The target was a methyltransferase domain-containing protein from Eurotiales.

Target sequence: MAAPPNGRTHTKIAGTPDYDDPTFWDTKFATGRDVGEWLNSGEMLIDAVVSHLESRSATNPRVLHLGPGISKLGIKLCDEFMKRDWAGNGIVNVDFSAEAVRLGQETESKRDQSHAMGWVQANLRSWADVSRLAPFSPFDVVLDKSTSDAIATSTPVTFPLSSDASTTCPTVQEIVDKHGAIELSPVELLALHLAPLVQEGALWVTLSYSTMRFDNLSHMTQYWTVVSRTPFKAPQGETSSFAYAPEVFHWMYILQRK

Starting nanobody, numbered sequentially along the chain: EVQLVESGGGQVETGGSLRLSCQASGSTFEDYNIAWFRQRPGKEREFVATILGKFNFSTYGSSVKGRFTISRDNAKSTVYLQMNSLKPEDTAVYYCYARLSSYDSWGQGTQVTVSS

Folding the sequences together gives this model.
């Protein structure tokens, strides 16, 4: 039986992490277990968000956190904001679940109001819902841990909508004006819905199990560039028996708003 | 940076109308998302309306939707809030707010008083 390596050392990284460096990943895996891998992947996302905001000399940064559910990622990001004298109310959580929003708001009511994060209920596939985020916009970073994976399971949406209200996002309407009726995949629709609310040059930092999450989404390229897609694998403990388990890879995407 | 100056506040009777203006200074006015917030007596600031800078889209708080209209004139670097069918509940200090990147700016506010 082989135990995991002994050290619990985290390498501090100046600027943005070097996700292409195998030594970086070896260090992270050496300090974590399967539960630690979830902590490390969340830590990597937070590091990317914070490093970007620091590189832009942010003083009142605004982050949109997609689909937090019951995750503590937002709270951890808020703690990092407070260390830097950034207001926690600059973090806005959005979830389609009314119960997730209610529970989040309940948790925030126990915090100092200057650091209580925002919570908005919205179906990200609906512009009428997404436009509720407009009062908080523009956002400097979009943070998403696996929410794009969940959204990808939804059905595509055909435009133009049958509607008696102005419920089509301007970015989508522009495409319909040029191409006529179209069908948009859920992830492409998400990207198009976010674009009006996200500052040019801002990042969308996201973790996905898919190597192809943003592939073949030609309509979003007007507003988003995939800057990087970095693989990493979850650590697996060895057993005293020679058990074989397939490698599982996760992908940290960084997209930039054009 | 952008500086914001509100005008157009005052007193009006219930059912009346006012038009607020927010004059912005700055070379990239058309890029800014501009919003109106208000603070009613004894209450926290609440969202009223916003207009997106690079997109032809506006949205409103539920209490004012259908009565208030936000618009912008990029040539004059000005955002307007047309307030119709005013109610005593609309009595507040109205603030113009602009945000671009991590930078934000608030105007000084203009008082609107709606008498019964």
């Amino acid at each position: 039986m082989a135990a995991p390596p002994n050290g619990r050392t985290h390498t501090k990284i100046a600027g943005t992490p070097d996700y292409d460096d195998p030594t970086f990943w070896d260090t992270k895996f050496a300090t974590g277990r399967d539960v630690g891998e979830w902590l490390n992947s969340g830590e990597m996302l937070i590091d990317a968000v914070v490093s970007h905001l620091e590189s832009r000399s942010a003083t009142n940064p605004r982050v949109l956190h997609l689909g937090p559910g019951i995750s503590k990622l937002g709270i951890k990001l808020c703690d990092e904001f407070m260390k830097r004298d950034w207001a926690g109310n600059g973090i806005v959580n959005v979830d389609f679940s009314a119960e997730a929003v209610r529970l989040g708001q309940e948790t925030e009511s126990k915090r100092d109001q200057s650091h209580a994060m925002g919570w908005v209920q919205a179906n990200l596939r609906s512009w009428a819902d997404v436009s509720r985020l407009a009062p908080f916009s523009p956002f400097d970073v979009v943070l998403d841990k696996s929410t794009s994976d969940a959204i990808a399971t939804s059905t595509p949406v055909t435009f133009p909508l049958s509607s008696d209200a102005s419920t089509t996002c301007p970015t989508v309407q522009e495409i319909v004006d040029k191409h006529g009726a179209i069908e948009l995949s859920p992830v492409e629709l998400l990207a198009l819905h976010l674009a009006p609310l996200v500052q040019e040059g801002a990042l969308w930092v996201t973790l996905s199990y898919s190597t192809m999450r943003f592939d073949n989404l030609s309509h979003m390229t007007q507003y988003w560039t995939v800057v990087s897609r970095t693989p990493f694998k979850a650590p697996q403990g060895e057993t005293s028996s020679f058990a074989y388990a397939p490698e599982v890879f996760h992908w940290m995407y960084i997209l930039q708003r054009k | 940076e952008v500086q914001l100056v509100e005008s157009g506040g005052g007193q009006v009777e219930t059912g009346g109308s006012l038009r607020l203006s927010c004059q912005a200074s700055g070379s990239t006015f058309e890029d800014y998302n501009i919003a109106w917030f208000r603070q009613r007596p004894g209450k926290e600031r609440e969202f009223v309306a916003t207009i997106l800078g690079k997109f032809n889209f506006s949205t409103y708080g539920s209490s004012v939707k259908g009565r208030f209209t936000i618009s912008r004139d990029n040539a004059k670097s000005t955002v307007y809030l047309q307030m119709n069918s005013l109610k005593p509940e609309d009595t507040a200090v109205y603030y113009c707010y602009a945000r671009l990147s991590s930078y934000d700016s608030w105007g000084q506010g203009t008082q609107v008083t709606v008498s019964s």

Both the structures and the effects of each substitution were computed predictions, not measurements.

The first mutant carried S101T in CDR3. The binder's Ser101 had rested against the target's Gln199 and hydrogen-bonded to it through its backbone. Predicted binding was reduced. Threonine also bonded to Gln199, but the backbone bond was lost, its packing shifted to the target's Asp140, and a salt bridge between the binder's Lys54 and the target's Glu200 disappeared. A side chain branched so near the backbone may have suited this loop poorly.

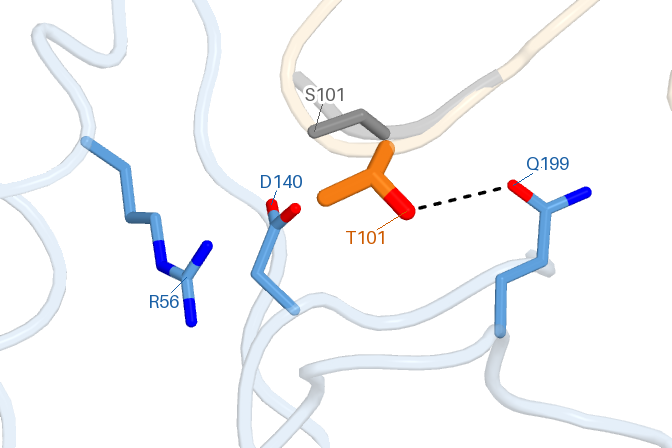
S101T is shown near target Asp140 and Gln199, with the old side chain gray, the new one orange and target residues blue. The close-ups each come from a single predicted structure, whose polar contacts are dashed; the text follows the consensus of the predictions, so the two can differ.

F55A replaced a CDR2 phenylalanine whose ring lay against Pro170, Thr171, Pro196 and Tyr223 of the target. The modelled interface deteriorated. Alanine reached only Pro170, and the Lys54 salt bridge was again lost. Proline and tyrosine rings offer good packing surfaces for an aromatic group, and a methyl was probably too small to cover them.

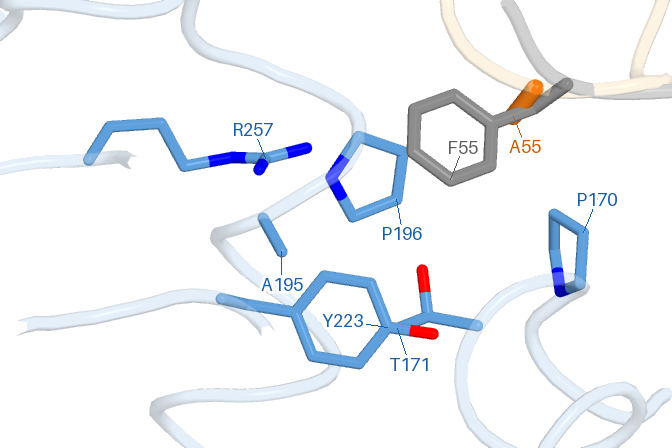
F55A is shown with target Pro170, Thr171, Pro196 and Tyr223.

F55G removed the side chain altogether from the same patch. This mutant was predicted to bind much more weakly, and it could not be placed reliably on the target. Glycine presumably gave up even the packing that alanine had retained, while making the loop more flexible.

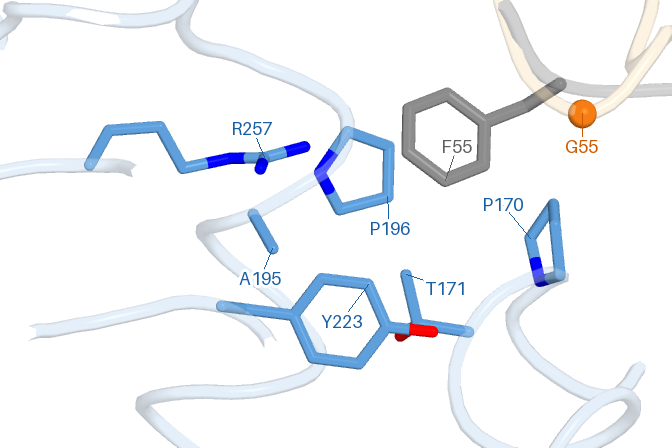
F55G is shown with target Pro170, Thr171, Pro196 and Tyr223.

D104E lengthened a CDR3 aspartate that had hydrogen-bonded to the target's Asn60. Predicted binding was essentially unchanged, and the starting design remained the running best. Glutamate formed a salt bridge with the target's Arg62 in place of the bond to Asn60, so one polar interaction seems to have been traded for another of similar value.

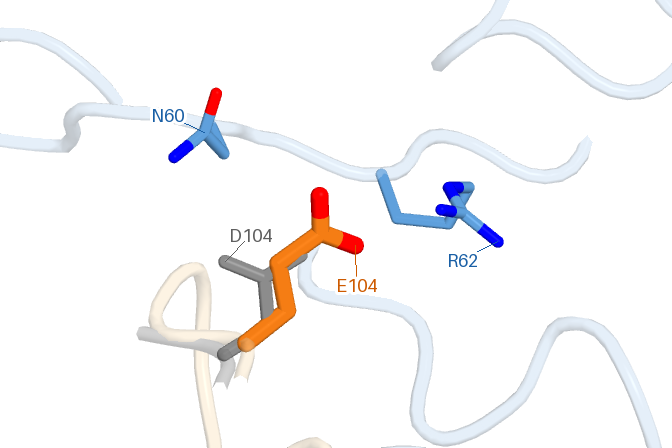
D104E is shown with target Asn60 and Arg62.

R99W+D104N altered that same aspartate together with Arg99, also in CDR3. On the target, the arginine had formed a salt bridge with Asp140, hydrogen-bonded to the backbone of Asn60 and Pro138, and packed against Pro138 and Arg62, despite sharing the latter's charge. The pair was predicted to impair binding severely, and no dependable arrangement of the complex emerged. Tryptophan could not have supplied the salt bridge, but this mutant did not separate that loss from the removal of the charge at position 104.

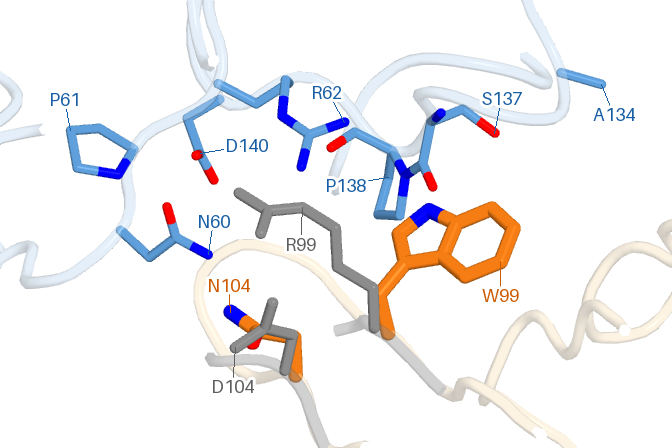
R99W+D104N is laid onto the earlier design's pose near target Asn60, Arg62, Pro138 and Asp140.

S101N returned to the binder's serine beside the target's Gln199. The modelled interface improved, and this mutant became the running best. Asparagine kept the backbone bond to Gln199 and added one from its side chain, an interaction well suited to two amides. The neighboring Ser102 gained hydrogen bonds to the target's Thr59, and the binder's Phe57 reached the target's Pro170. Since threonine had also bonded to Gln199, the benefit probably lay in doing so while keeping the loop well seated.

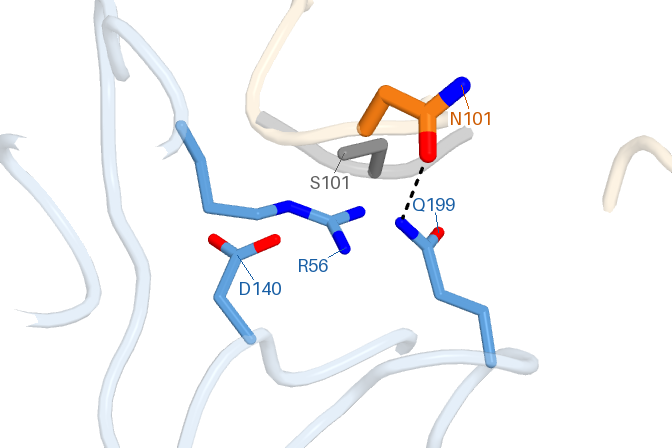
S101N is shown with target Asp140 and Gln199.

R99F, made on this new background, changed only the arginine that linked the target's Asn60, Pro138 and Asp140. Predicted binding was greatly reduced, and the nanobody's position became uncertain. Phenylalanine avoided the like charge beside the target's Arg62 and offered a packing surface, but these apparently could not compensate for the lost salt bridge and hydrogen bonds.

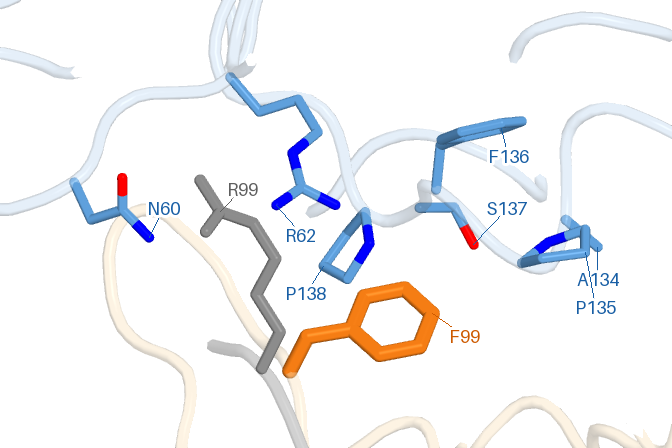
R99F is laid onto the earlier design's pose near target Asn60, Arg62 and Pro138.

T59W+S102D combined substitutions in CDR2 and CDR3. The binder's Thr59 had only grazed the target's Ser131 and Ala134, whereas Ser102 had packed against the target's Ala58 and hydrogen-bonded with its Thr59, Asn60 and Asp140. The modelled interface deteriorated sharply, leaving no trustworthy pose. An aspartate may have been repelled by Asp140, or the tryptophan may have been too bulky, but neither was tested alone.

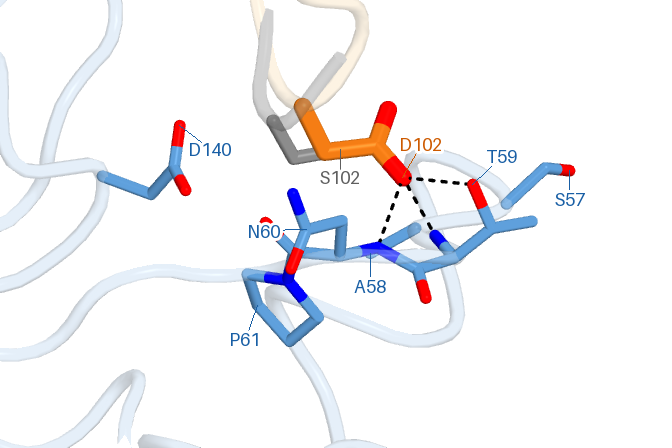
The S102D substitution is shown with target Ala58, Thr59, Asn60 and Asp140.

E30S+Y97H involved Glu30 in CDR1, which had no persistent contact with the target, and Tyr97 in CDR3, which only brushed the target's Arg62. The mutant was predicted to bind more tightly, and both substitutions joined S101N in the running best. Neither new residue touched the target consistently, so the contacts did not explain the gain, nor could it be assigned to either one.

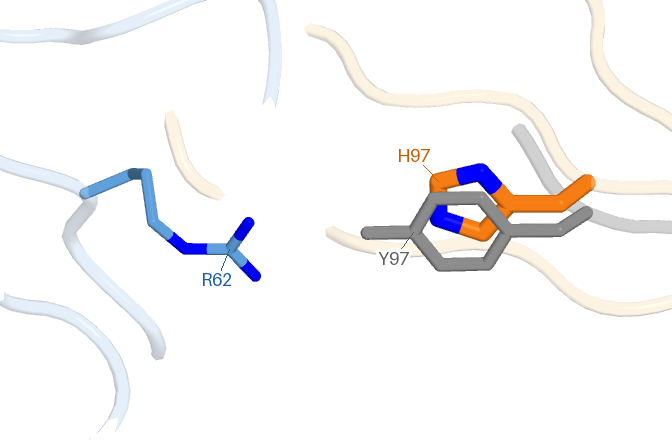
The Y97H substitution is shown with target Arg62.

R99A+S102T shortened the arginine paired with the target's Asp140 and added a methyl to the serine lying along the target's Ala58 to Asn60. Predicted binding fell steeply, and the complex could not be modelled with confidence. Loss of the arginine's polar interactions was a plausible cause, given the result for R99F, although the threonine may have contributed.

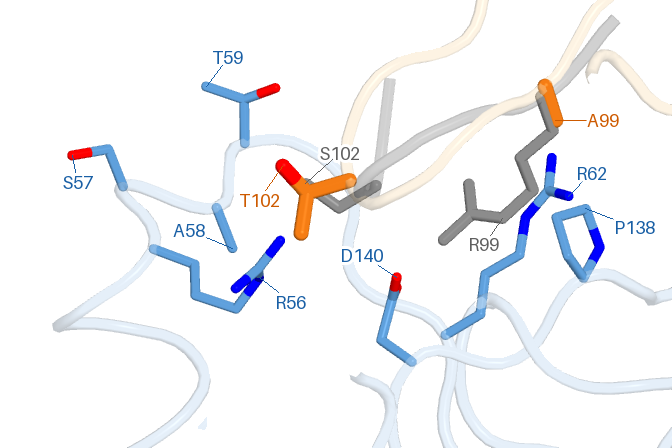
R99A+S102T is shown with target Ala58, Thr59, Arg62, Pro138 and Asp140.

K54R+N101S exchanged the CDR2 lysine that paired with the target's Glu200 and restored serine at position 101, where asparagine held a backbone bond to the target's Gln199. Together they were expected to hurt binding considerably. Arginine preserved the salt bridge, but serine bonded to the target's Asp140 instead of Gln199, and Ser102 lost its backbone bond to the target's Asn60. Additional packing by the binder's Leu52 and Phe55 evidently did not offset the changes, which pointed toward a disturbed CDR3.

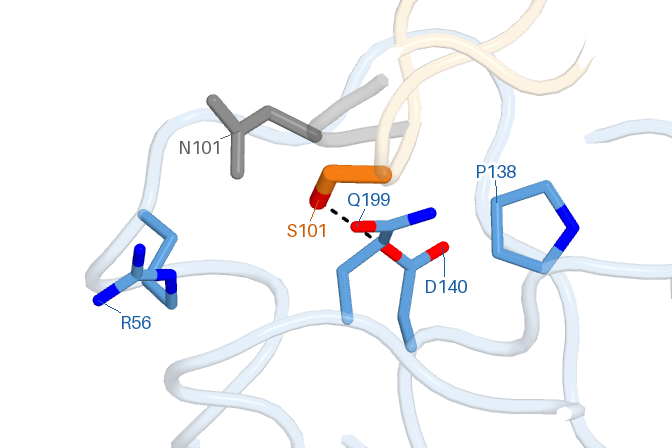
The N101S substitution of this double mutant is shown with target Asp140 and Gln199.

N101S was then made alone, replacing the asparagine at the target's Gln199 while retaining Lys54. Predicted binding was again greatly reduced, so K54R was not needed for a large loss. Serine kept the backbone bond to Gln199 this time, but it also bonded to Asp140, and the binder's Arg99 lost both its salt bridge to that residue and its bonds to the backbone of Asn60 and Pro138. Serine had coexisted with those interactions in the starting design, so its disruptive effect appeared to depend on the surrounding sequence.

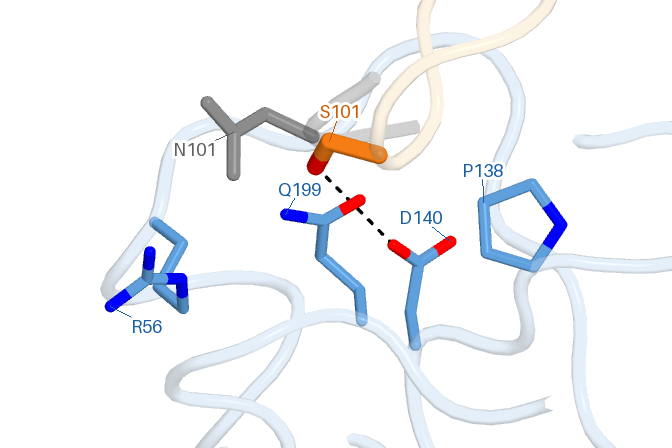
N101S is shown with target Pro138, Asp140 and Gln199.

L100K placed a charged side chain in CDR3 where leucine had made only glancing contact with the target's Gln199. The substitution was predicted to improve binding and was carried into the running best. Lysine itself merely skimmed the target's Pro138 and Gln199, but the binder's Leu52 now packed against Pro196, Phe55 against Ala195 and Asn101 against Gln199. The benefit may therefore have been indirect, with a polar residue better suited to a lightly buried position and the neighboring loops settling more closely.

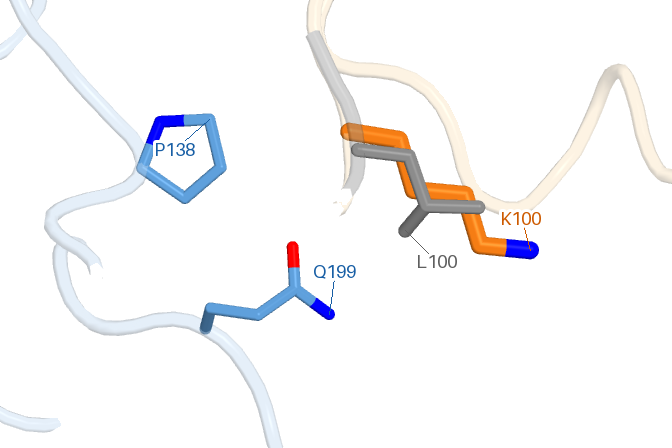
L100K is shown with target Pro138 and Gln199.

R99S put a small polar residue in place of the arginine that engaged the target's Asn60, Arg62, Pro138 and Asp140. The mutant was predicted to bind far more weakly, and no reliable pose was found. Serine can form hydrogen bonds, but it probably lacked both the reach and the charge that this site required.

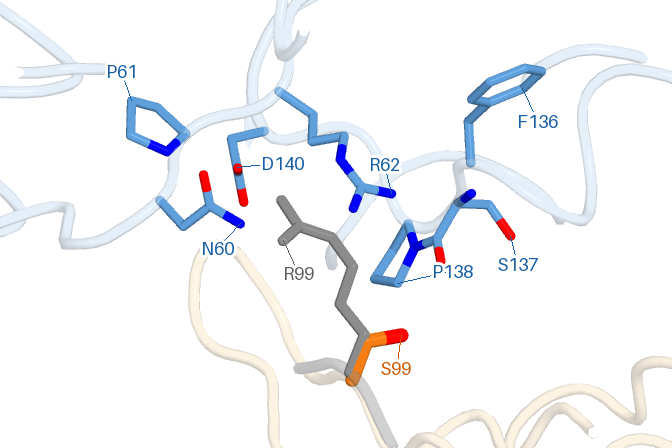
R99S is laid onto the earlier design's pose near target Asn60, Arg62, Pro138 and Asp140.

The best design overall was E30S+Y97H+L100K+S101N, which had a confidently modelled interface and was predicted to bind much more tightly than the starting nanobody.

Its sequence was: EVQLVESGGGQVETGGSLRLSCQASGSTFSDYNIAWFRQRPGKEREFVATILGKFNFSTYGSSVKGRFTISRDNAKSTVYLQMNSLKPEDTAVYYCHARKNSYDSWGQGTQVTVSS

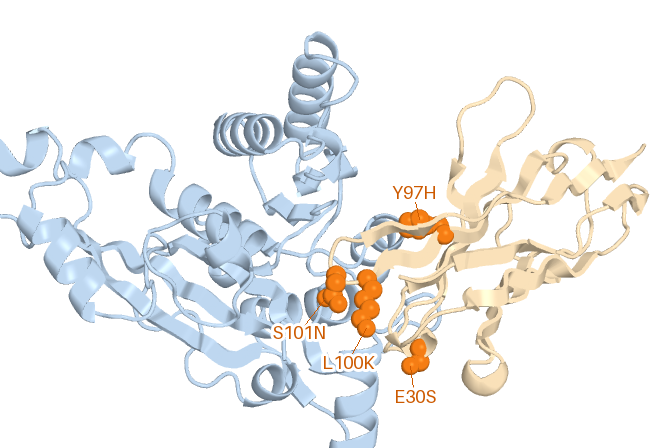
The final complex is shown with the target pale blue, the binder pale orange and the side chains that differ from the start as orange spheres.

For this target, the predictions favored a binder with a polar anchor in CDR3 and an aromatic one in CDR2. Position 99 called for arginine, long enough to reach the target's Asp140 and the backbone of Asn60 and Pro138. Position 55 called for a large side chain such as phenylalanine to cover the target's Pro170, Thr171, Ala195, Pro196 and Tyr223. Asparagine was preferred at 101 beside the target's Gln199, lysine over leucine at 100, and Ser30 with His97 as a pair, while either acidic residue served at 104. The binder's Ser102 bonded along the target's Thr59 and Asn60 and seemed worth keeping, although it was never changed alone. Further modelled contacts, not tested by substitution, came from the binder's Asn33, Phe47, Thr50, Leu52 and Phe57. The changes to avoid, by these predictions, were replacing Arg99 with an uncharged residue, shrinking Phe55, and placing serine or threonine at position 101.